The target is a bacterial MazG nucleotide pyrophosphohydrolase family protein.

Target sequence: MSNLNDLAHDCHADNQHWWHDPATGARLNRNKGELLALIHSEVSECLEGERKNLMDTHLPHRKMAEVELADILIRVFDYAGAYGYDLDGAVAEKRAYNKQRADHKAEARLAANGKQF

Starting nanobody, numbered sequentially along the chain: QVQLVESGGGLVQAGGSLRLSCAASGSTSGIKLWGWYRQAPGKQRELVAAISRSGFTIYADSVKGRFTLSRDNAKNTVYLQMNSLKPEDTAVYYCNVVAEYSYWGQGTQVTVSS

A model of the two together, with the target as the first chain:
């Protein structure tokens, strides 16, 4: 099973043509706003695929929305690989944080709705 | 290949309006994203607005409510309507389209005098 950082490395490696000038081979200094706007565009295509219940034209055994989710992930991984973000660490820490907040809120609701001690 | 022709820049008083145009030609069927960026002297080029193939639009916070990005698919052209212009909007404005590669226009100067 490939972890998130391995996928970031592999997706960035697969996408090197995007990061280099096709005429000169020189590494491009990509604009981060452009890269993030492209992620938004894939989300909007995912929304269209769900709204219209479409199948993907290139992978016709899959829903278009499923393929657009994959495109979102590939762009996120390419971005993280390009700039050295630690997705495994960040996701693990955020999940732990979110779980502790949910447990704290559940206990607080039970105390508020429970009997006086 | 995609070629971009930008127009509509110029000098305008604060509070005024300008409309930028960017016409794309060549291999335009693969374009996924259209955008406007700006670069003031001594600053990094920053995203102003972008519109996706499905019509979803993103604006920088500094221009929301004042600028409107629209696209004419028949003309392969995007427009940036800039209203209530401020001196801090002064910059070179660049059109960008993203297809198999990222393509940039030559830039058009917008100068807003106080």
């Amino acid at each position: 099973m490939s972890n998130l950082n391995d996928l970031a490395h592999d997706c960035h490696a697969d996408n090197q043509h995007w990061w280099h000038d096709p005429a000169t081979g020189a590494r491009l200094n990509r604009n981060k706003g452009e890269l993030l706007a492209l992620i938004h565009s894939e989300v909007s295509e995912c929304l269209e695929g769900e709204r219209k219940n479409l199948m993907d034209t290139h992978l016709p055994h899959r829903k278009m929305a499923e393929v657009e989710l994959a495109d979102i992930l590939i762009r996120v991984f390419d971005y993280a690989g390009a700039y050295g973000y630690d997705l495994d660490g960040a996701v693990a820490e955020k999940r732990a944080y979110n779980k502790q907040r949910a447990d704290h809120k559940a206990e607080a609701r039970l105390a508020a709705n429970g009997k006086q001690f | 290949q995609v070629q971009l022709v930008e127009s509509g820049g110029g000098l305008v008083q604060a509070g005024g309006s300008l409309r930028l145009s960017c016409a794309a030609s060549g291999s335009t069927s693969g374009i996924k994203l259209w955008g406007w960026y700006r670069q003031a002297p001594g600053k990094q080029r920053e995203l102003v607005a972008a519109i996706s193939r499905s019509g979803f639009t993103i604006y920088a916070d500094s221009v929301k409510g004042r600028f409107t990005l629209s696209r004419d698919n028949a003309k392969n052209t995007v427009y940036l309507q800039m209203n209530s212009l401020k001196p801090e909007d002064t910059a070179v404005y660049y059109c960008n389209v993203v297809a198999e590669y990222s393509y940039w226009g030559q830039g058009t100067q917008v100068t807003v005098s106080s």

All structures and binding effects described here are predicted by computation, not measured.

## Design 1: positions 54, 56 and 101

The binder takes three swaps: S to V at position 54 and F to S at position 56 in CDR2, and Y to F at position 101 in CDR3. Together they are predicted to strengthen binding. Position 54 trades a hydrogen bond to target S44 for packing against S44 and E48. The small S56 gives up most of the old ring's contact with target H40 and S44, while F101 rests on target P22 as the tyrosine did. No single swap can take the credit, and all three enter the parent sequence, the base for further swaps.

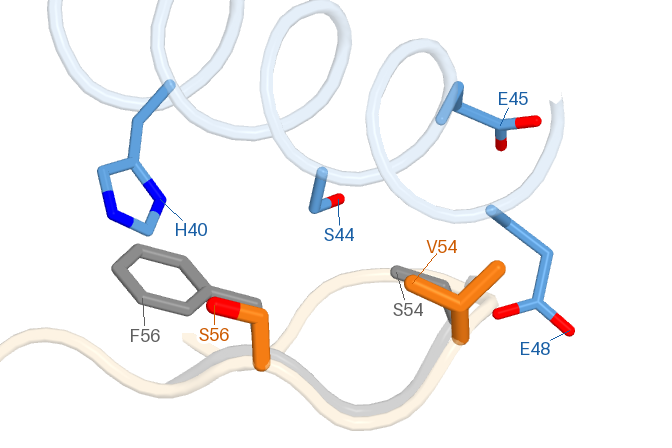
S to V at position 54 and F to S at position 56, with old side chains gray, new ones orange, and target H40, S44, E45 and E48 blue. Here and below, any dashes link polar atoms that lie close in one sampled model; some don't hold up in repeat predictions, and the text doesn't count them.

## Design 2: positions 53, 56 and 58

Within CDR2, R to V at position 53, S to N at position 56 and I to R at position 58 are expected to hurt badly. The binder cannot be placed reliably, so any explanation rests on the old contacts. Valine cannot reproduce the salt bridge from R53 to target E45, and arginine brings a charge where I58 packed against target A37 and H40. The parent sequence stands.

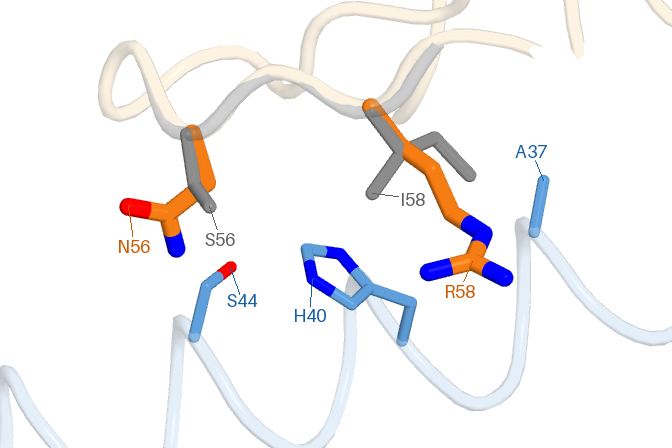
I to R at position 58 and S to N at position 56, laid onto the parent's pose beside target A37, H40 and S44.

## Design 3: positions 53, 58 and 102

R to K at position 53, I to H at position 58 and, in CDR3, S to T at position 102 are predicted to weaken binding sharply, and are dropped. No dependable pose emerges. Lysine keeps the charge that paired with target E45 but changes its reach, histidine is more polar than isoleucine, and threonine's extra methyl may disturb the hydrogen bond from S102 to target E34.

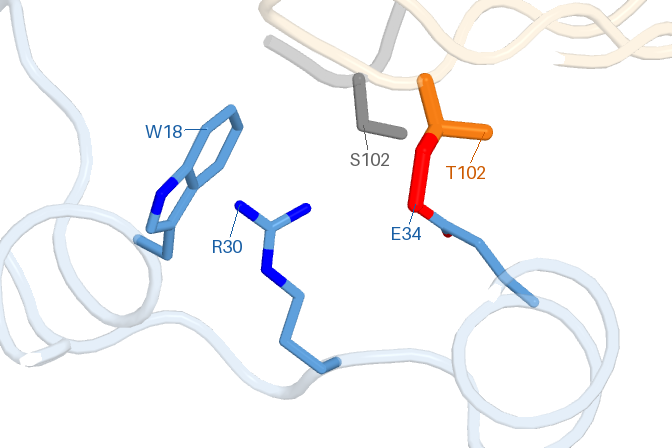
S to T at position 102, near target W18, R30 and E34.

## Design 4: positions 98 and 102

Pairing V to I at position 98 with S to Q at position 102 is expected to hurt greatly, so neither is kept. In the parent sequence, V98 lies against target W18, E34 and L38, and S102 hydrogen-bonds to that same glutamate. Both CDR3 swaps add bulk, which suggests crowding, although the new geometry is too uncertain to show it.

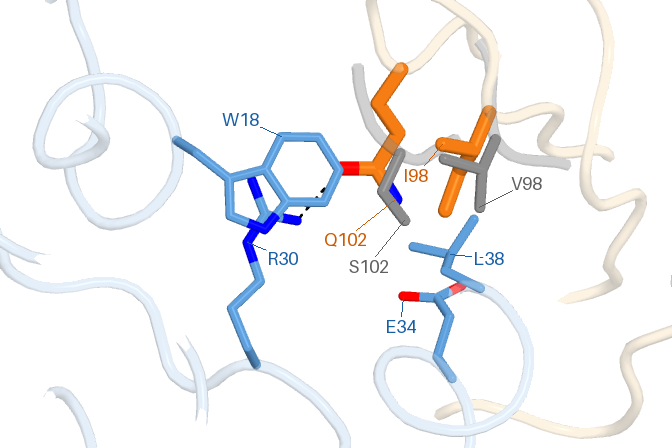
V to I at position 98 and S to Q at position 102, with target W18, R30, E34 and L38.

## Design 5: positions 52, 57 and 102

This design combines S to Q at position 52, T to L at position 57 and S to D at position 102. It is predicted to weaken binding severely and is set aside, with its placement unresolved. In CDR2, glutamine may be too long where S52 packed on target S41 and hydrogen-bonded to S44, whereas T57 only grazed target H40. Aspartate at 102 would plausibly repel target E34.

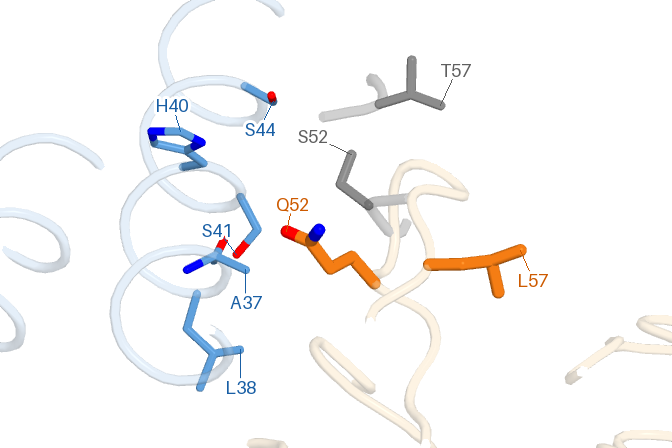
S to Q at position 52 and T to L at position 57, near target H40, S41 and S44.

## Design 6: positions 99 and 101

Two CDR3 swaps, A to S at position 99 and F to R at position 101, are expected to help. A99 had no lasting contact with the target, and S99 just brushes target W18. R101 takes over the packing on target P22, a reminder that arginine offers a hydrocarbon stem as well as a charge. These small contact changes do not clearly explain the gain. Both swaps join the parent sequence.

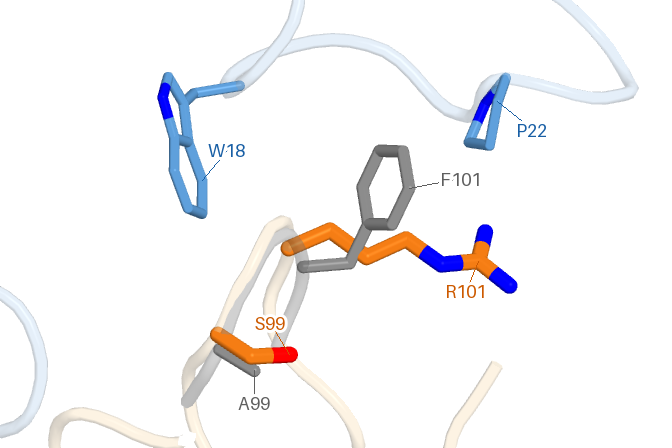
F to R at position 101 and A to S at position 99, with target W18 and P22.

## Design 7: positions 52, 53 and 54

S to H at position 52, R to H at position 53 and V to H at position 54 are predicted to weaken binding greatly. H52 still packs on target S41 but loses the hydrogen bond to S44. H53 forms no salt bridge with target E45, as suits a mostly neutral side chain, and H54 only skims target E45 and E48. A new hydrogen bond from framework Y37 to the backbone of target E34 apparently cannot compensate, and the parent sequence is retained.

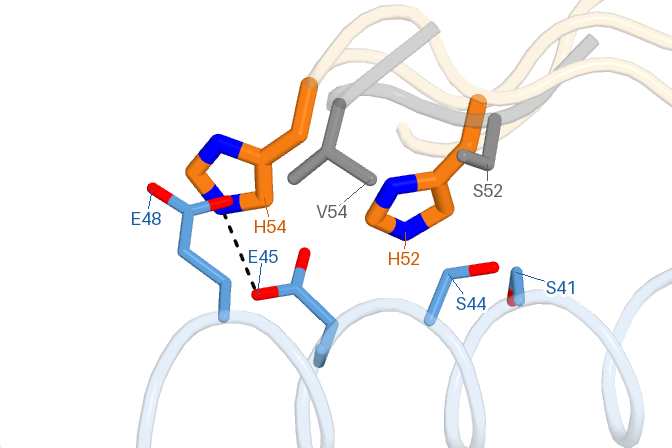
S to H at position 52 and V to H at position 54, with target S41, S44, E45 and E48.

## Design 8: positions 56, 98 and 102

Next come S to N at position 56, V to E at position 98 and S to T at position 102, which are expected to hurt severely and are not adopted. The binder has no trustworthy placement. One plausible cause is the carboxylate at 98, which would sit beside acidic E34 and nonpolar L38 on the target, though the other swaps may contribute.

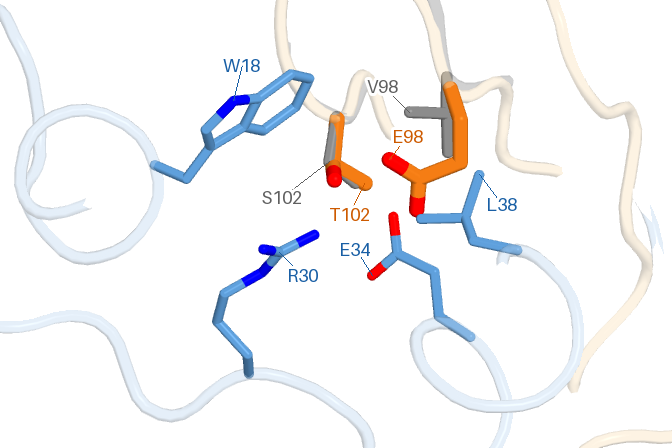
V to E at position 98 and S to T at position 102, overlaid on the parent's pose with target W18, R30, E34 and L38.

## Design 9: positions 33 and 99

With L to F at position 33 in CDR1 and S to D at position 99, binding is predicted to weaken sharply. The new contacts cannot be read with confidence. L33 fits against target A37 and L38, where a rigid ring may be too large, and aspartate adds a charge where S99 lightly met target W18. Both swaps are discarded.

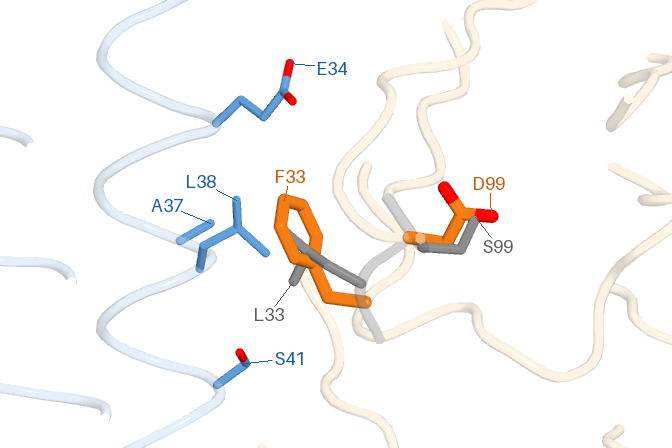
L to F at position 33 and S to D at position 99, with target E34, A37, L38 and S41.

## Design 10: position 102

On its own, S to Q at position 102 is expected to hurt badly, and the parent sequence keeps its serine. This one swap is enough to leave the binding pose uncertain. Glutamine can also donate hydrogen bonds, so the link to target E34 probably depends on serine's small size and exact reach. The same swap could account for design 4, which leaves isoleucine at 98 unjudged.

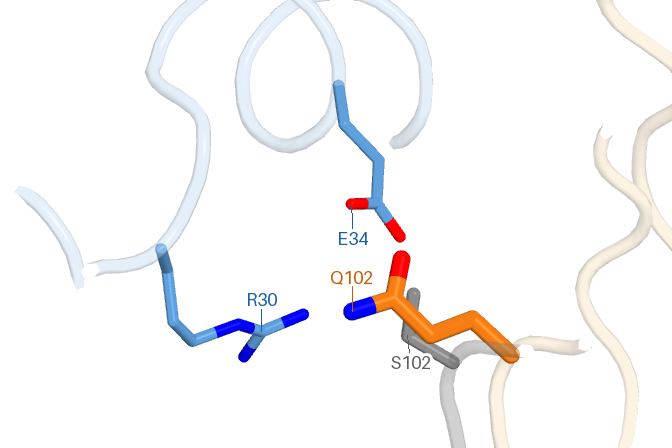
S to Q at position 102, beside target R30 and E34.

## Design 11: positions 52, 57 and 101

S to T at position 52, T to H at position 57 and R to L at position 101 are predicted to weaken binding by a wide margin. T52 preserves the hydrogen bond to target S44, but neither H57 nor L101 holds a steady contact, so the packing of 101 on target P22 disappears.

Elsewhere, binder R53 gains a salt bridge with target E48, while K32 loses one with target E42. Binder Y37 and V98 also stop packing on target N31 and W18, respectively. Such scattered changes suggest that the binder shifts as a whole, and the swaps are left behind.

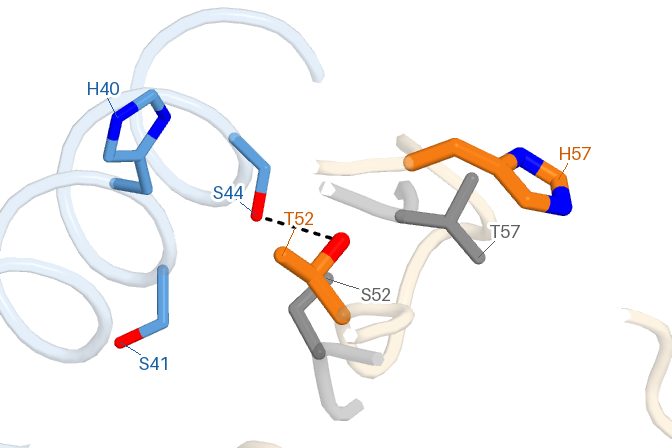
S to T at position 52 and T to H at position 57, with target H40, S41 and S44.

## Design 12: position 98

A single CDR3 swap, V to A at position 98, is predicted to strengthen binding. Alanine still packs on target E34 and L38 but no longer on W18. Its neighbours pick up contacts: binder N96 hydrogen-bonds to target E34, and binder E100 packs on target W18 and makes a backbone hydrogen bond to target R30. Removing two methyl groups seems to let the loop settle better, which shows why a swap must be judged beyond its own contacts. A98 enters the parent sequence.

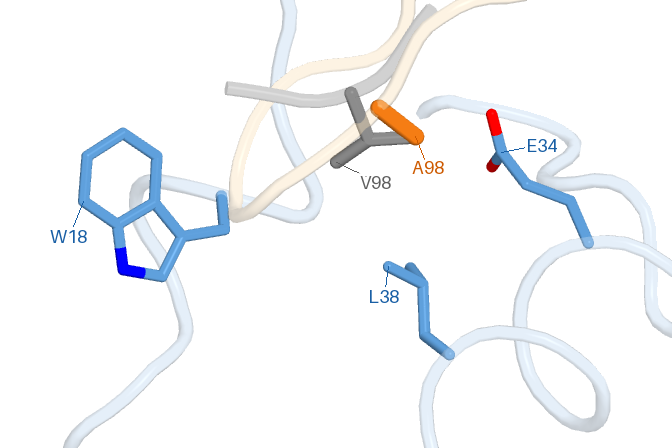
V to A at position 98, with target W18, E34 and L38.

## Design 13: positions 99 and 101

S to T at position 99 and R to K at position 101 are expected to hurt, and neither carries forward. In the current parent sequence, R101 hydrogen-bonds to the backbone of target H17 and H20 and packs on W18 and P22. Lysine retains only the W18 contact, probably because one amino group cannot span the partners of a broad guanidinium. Position 99 is marginal before and after, so lysine is the likelier cause, though it is not isolated.

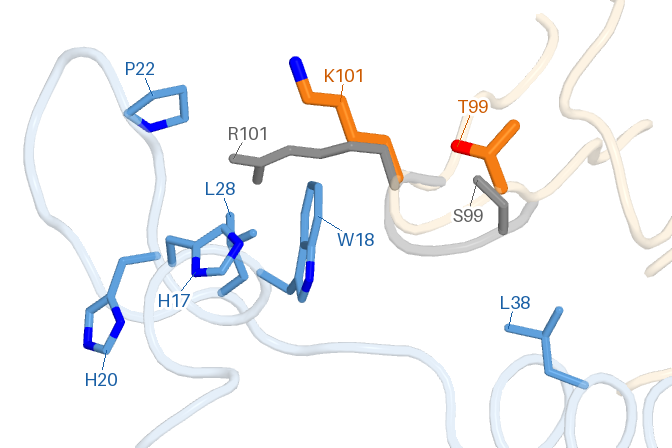
R to K at position 101 and S to T at position 99, near target H17, W18, H20, P22 and L38.

## Design 14: position 98

Swapping A to Y at position 98 is predicted to weaken binding. Tyrosine packs on the same target residues, E34 and L38, and the losses fall on its neighbours. Binder N96 stops packing on target E34, and binder E100 loses its backbone hydrogen bond to target R30 and its salt bridge with target R75. Bulk here appears to displace the loop, in keeping with design 12. Alanine stays.

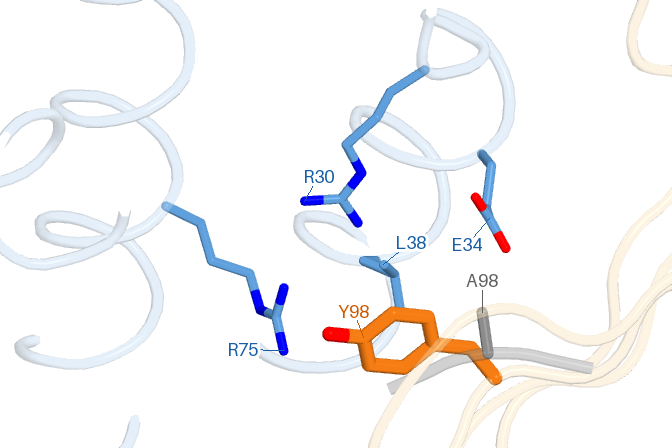
A to Y at position 98, among target R30, E34, L38 and R75.

## Design 15: positions 32, 57 and 96

K to G at position 32, T to V at position 57 and N to K at position 96, one in each CDR, are expected to hurt greatly. No convincing arrangement of the complex is found. Glycine removes the side chain that formed a salt bridge with target E42. Lysine at 96 complements the charge of target E34 but may not fit where asparagine did. The parent sequence is unchanged.

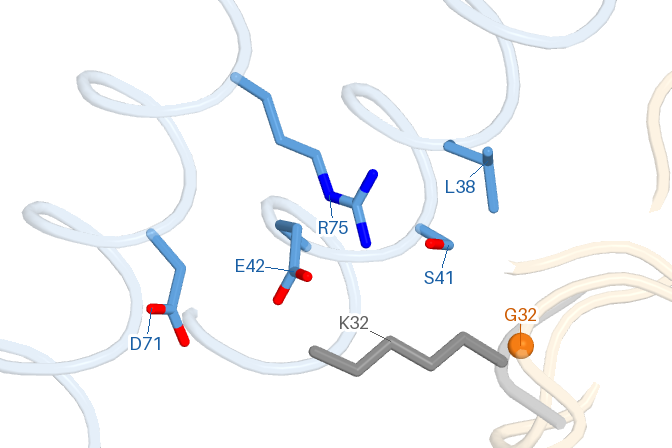
K to G at position 32, near target S41, E42, D71 and R75.

## Design 16: positions 101 and 102

The adjacent swaps R to Y at position 101 and S to M at position 102 are predicted to weaken binding severely, and are rejected. With the pose in doubt, the old contacts are the only guide. Tyrosine is unlikely to reproduce arginine's hydrogen bonds to the backbone of target H17 and H20, and methionine has no hydroxyl to offer target E34.

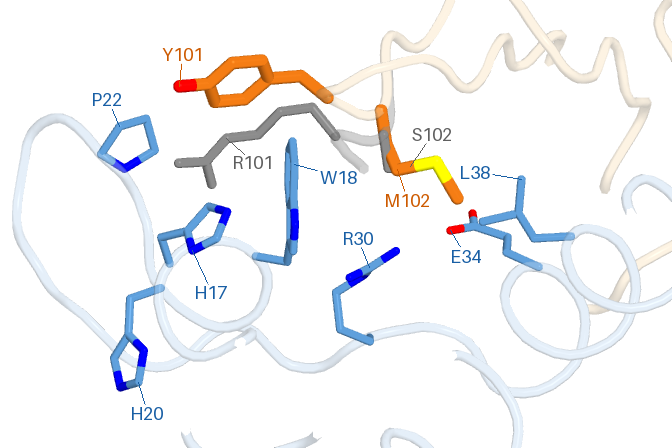
R to Y at position 101 and S to M at position 102, near target H17, W18, H20, P22 and E34.

## Design 17: positions 50, 96 and 101

Together, A to E at position 50, N to V at position 96 and R to K at position 101 are expected to hurt badly, leaving the parent sequence in place. The binder's orientation is uncertain. Glutamate brings size and charge to a CDR2 site that just reached target A37, and valine cannot make asparagine's hydrogen bond to target E34. Lysine may again shed the contacts it lost in design 13.

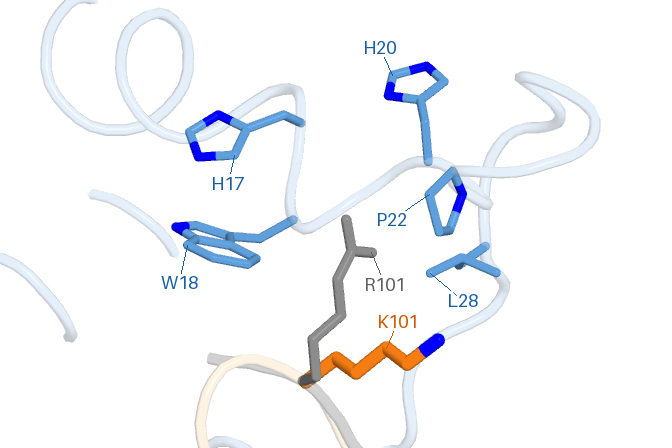
R to K at position 101, superposed on the parent's pose with target H17, W18, H20, P22 and L28.

## Design 18: positions 52, 100 and 101

S to L at position 52, E to Y at position 100 and R to Y at position 101 are predicted to weaken binding greatly. All three still pack, L52 on target H40 and S41, Y100 on target W18, and Y101 on target W18 and P22. However, the hydrogen bonds to target S44, H17 and H20 vanish, as does the salt bridge with target R75, and binder I58 comes away from target A37.

Binder K32, L33 and R53 gain contacts with target S41, E34 and E45, respectively, but these seem a poor exchange for the lost polar links. None of the swaps is kept.

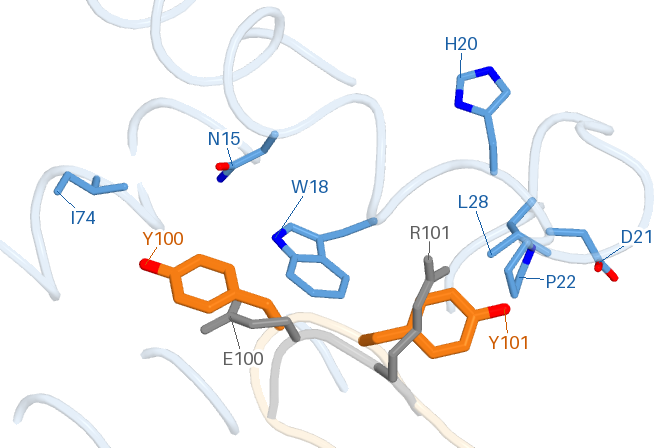
R to Y at position 101 and E to Y at position 100, near target W18, H20, P22 and I74.

## Design 19: position 100

Alone, E to Y at position 100 is expected to leave binding about the same, and the parent sequence keeps E100. Tyrosine preserves the packing on target W18 and the backbone hydrogen bond to target R30, and it packs against target R75 in place of the salt bridge. That salt bridge therefore looks replaceable, which points to positions 52 and 101 as the likelier source of the loss in design 18.

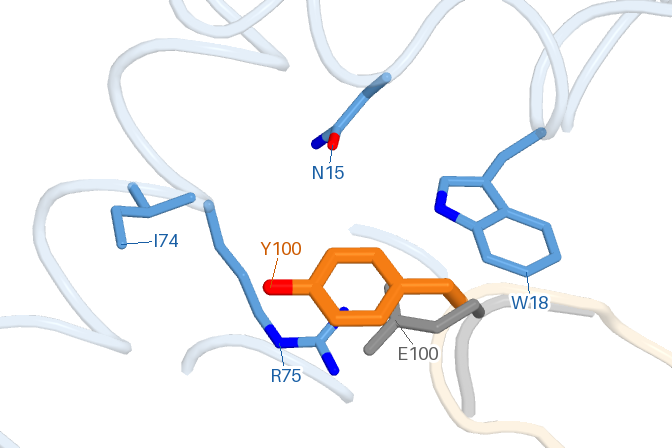
E to Y at position 100, with target N15, W18, I74 and R75.

## The resulting binder and what the target favors

The best overall is design 12: QVQLVESGGGLVQAGGSLRLSCAASGSTSGIKLWGWYRQAPGKQRELVAAISRVGSTIYADSVKGRFTLSRDNAKNTVYLQMNSLKPEDTAVYYCNVASERSYWGQGTQVTVSS

It carries V54, S56, A98, S99 and R101, accumulated through designs 1, 6 and 12. Together these are predicted to strengthen binding greatly over the start, with moderate confidence in the modelled interface.

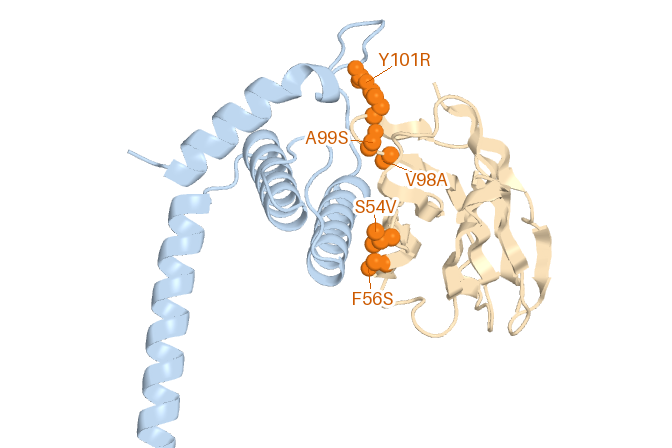
The whole final complex, with the target pale blue, the binder pale orange and side chains that differ from the start as orange spheres.

In CDR3, the predictions favor compact side chains around target E34. Single swaps give the clearest evidence: alanine is preferred to valine or tyrosine at 98, and serine is strongly preferred to glutamine at 102. Binder N96 adds another short hydrogen-bond donor to this glutamate. Arginine appears best suited to 101, where it packs on target W18 and P22 and bonds to the backbone of H17 and H20. Position 100 accepts either glutamate or tyrosine.

Preferences elsewhere are less certain because they come from combined swaps. In CDR2, the predictions favor a small S52 bonding to target S44, a positive R53 opposite target E45, and aliphatic V54 and I58 against the target helix, with S56 hydrogen-bonding to target H40 in the final model. In CDR1, they favor K32 paired with target E42 and L33 on target A37 and L38. Framework Y37, R45 and W104 meet target N31 but are untested.

The changes to avoid, on these predictions, are added bulk at 52, 98 or 102, acidic side chains facing target E34, and trading the hydrogen bonds of S52, N96, R101 or S102 for nonpolar contact alone.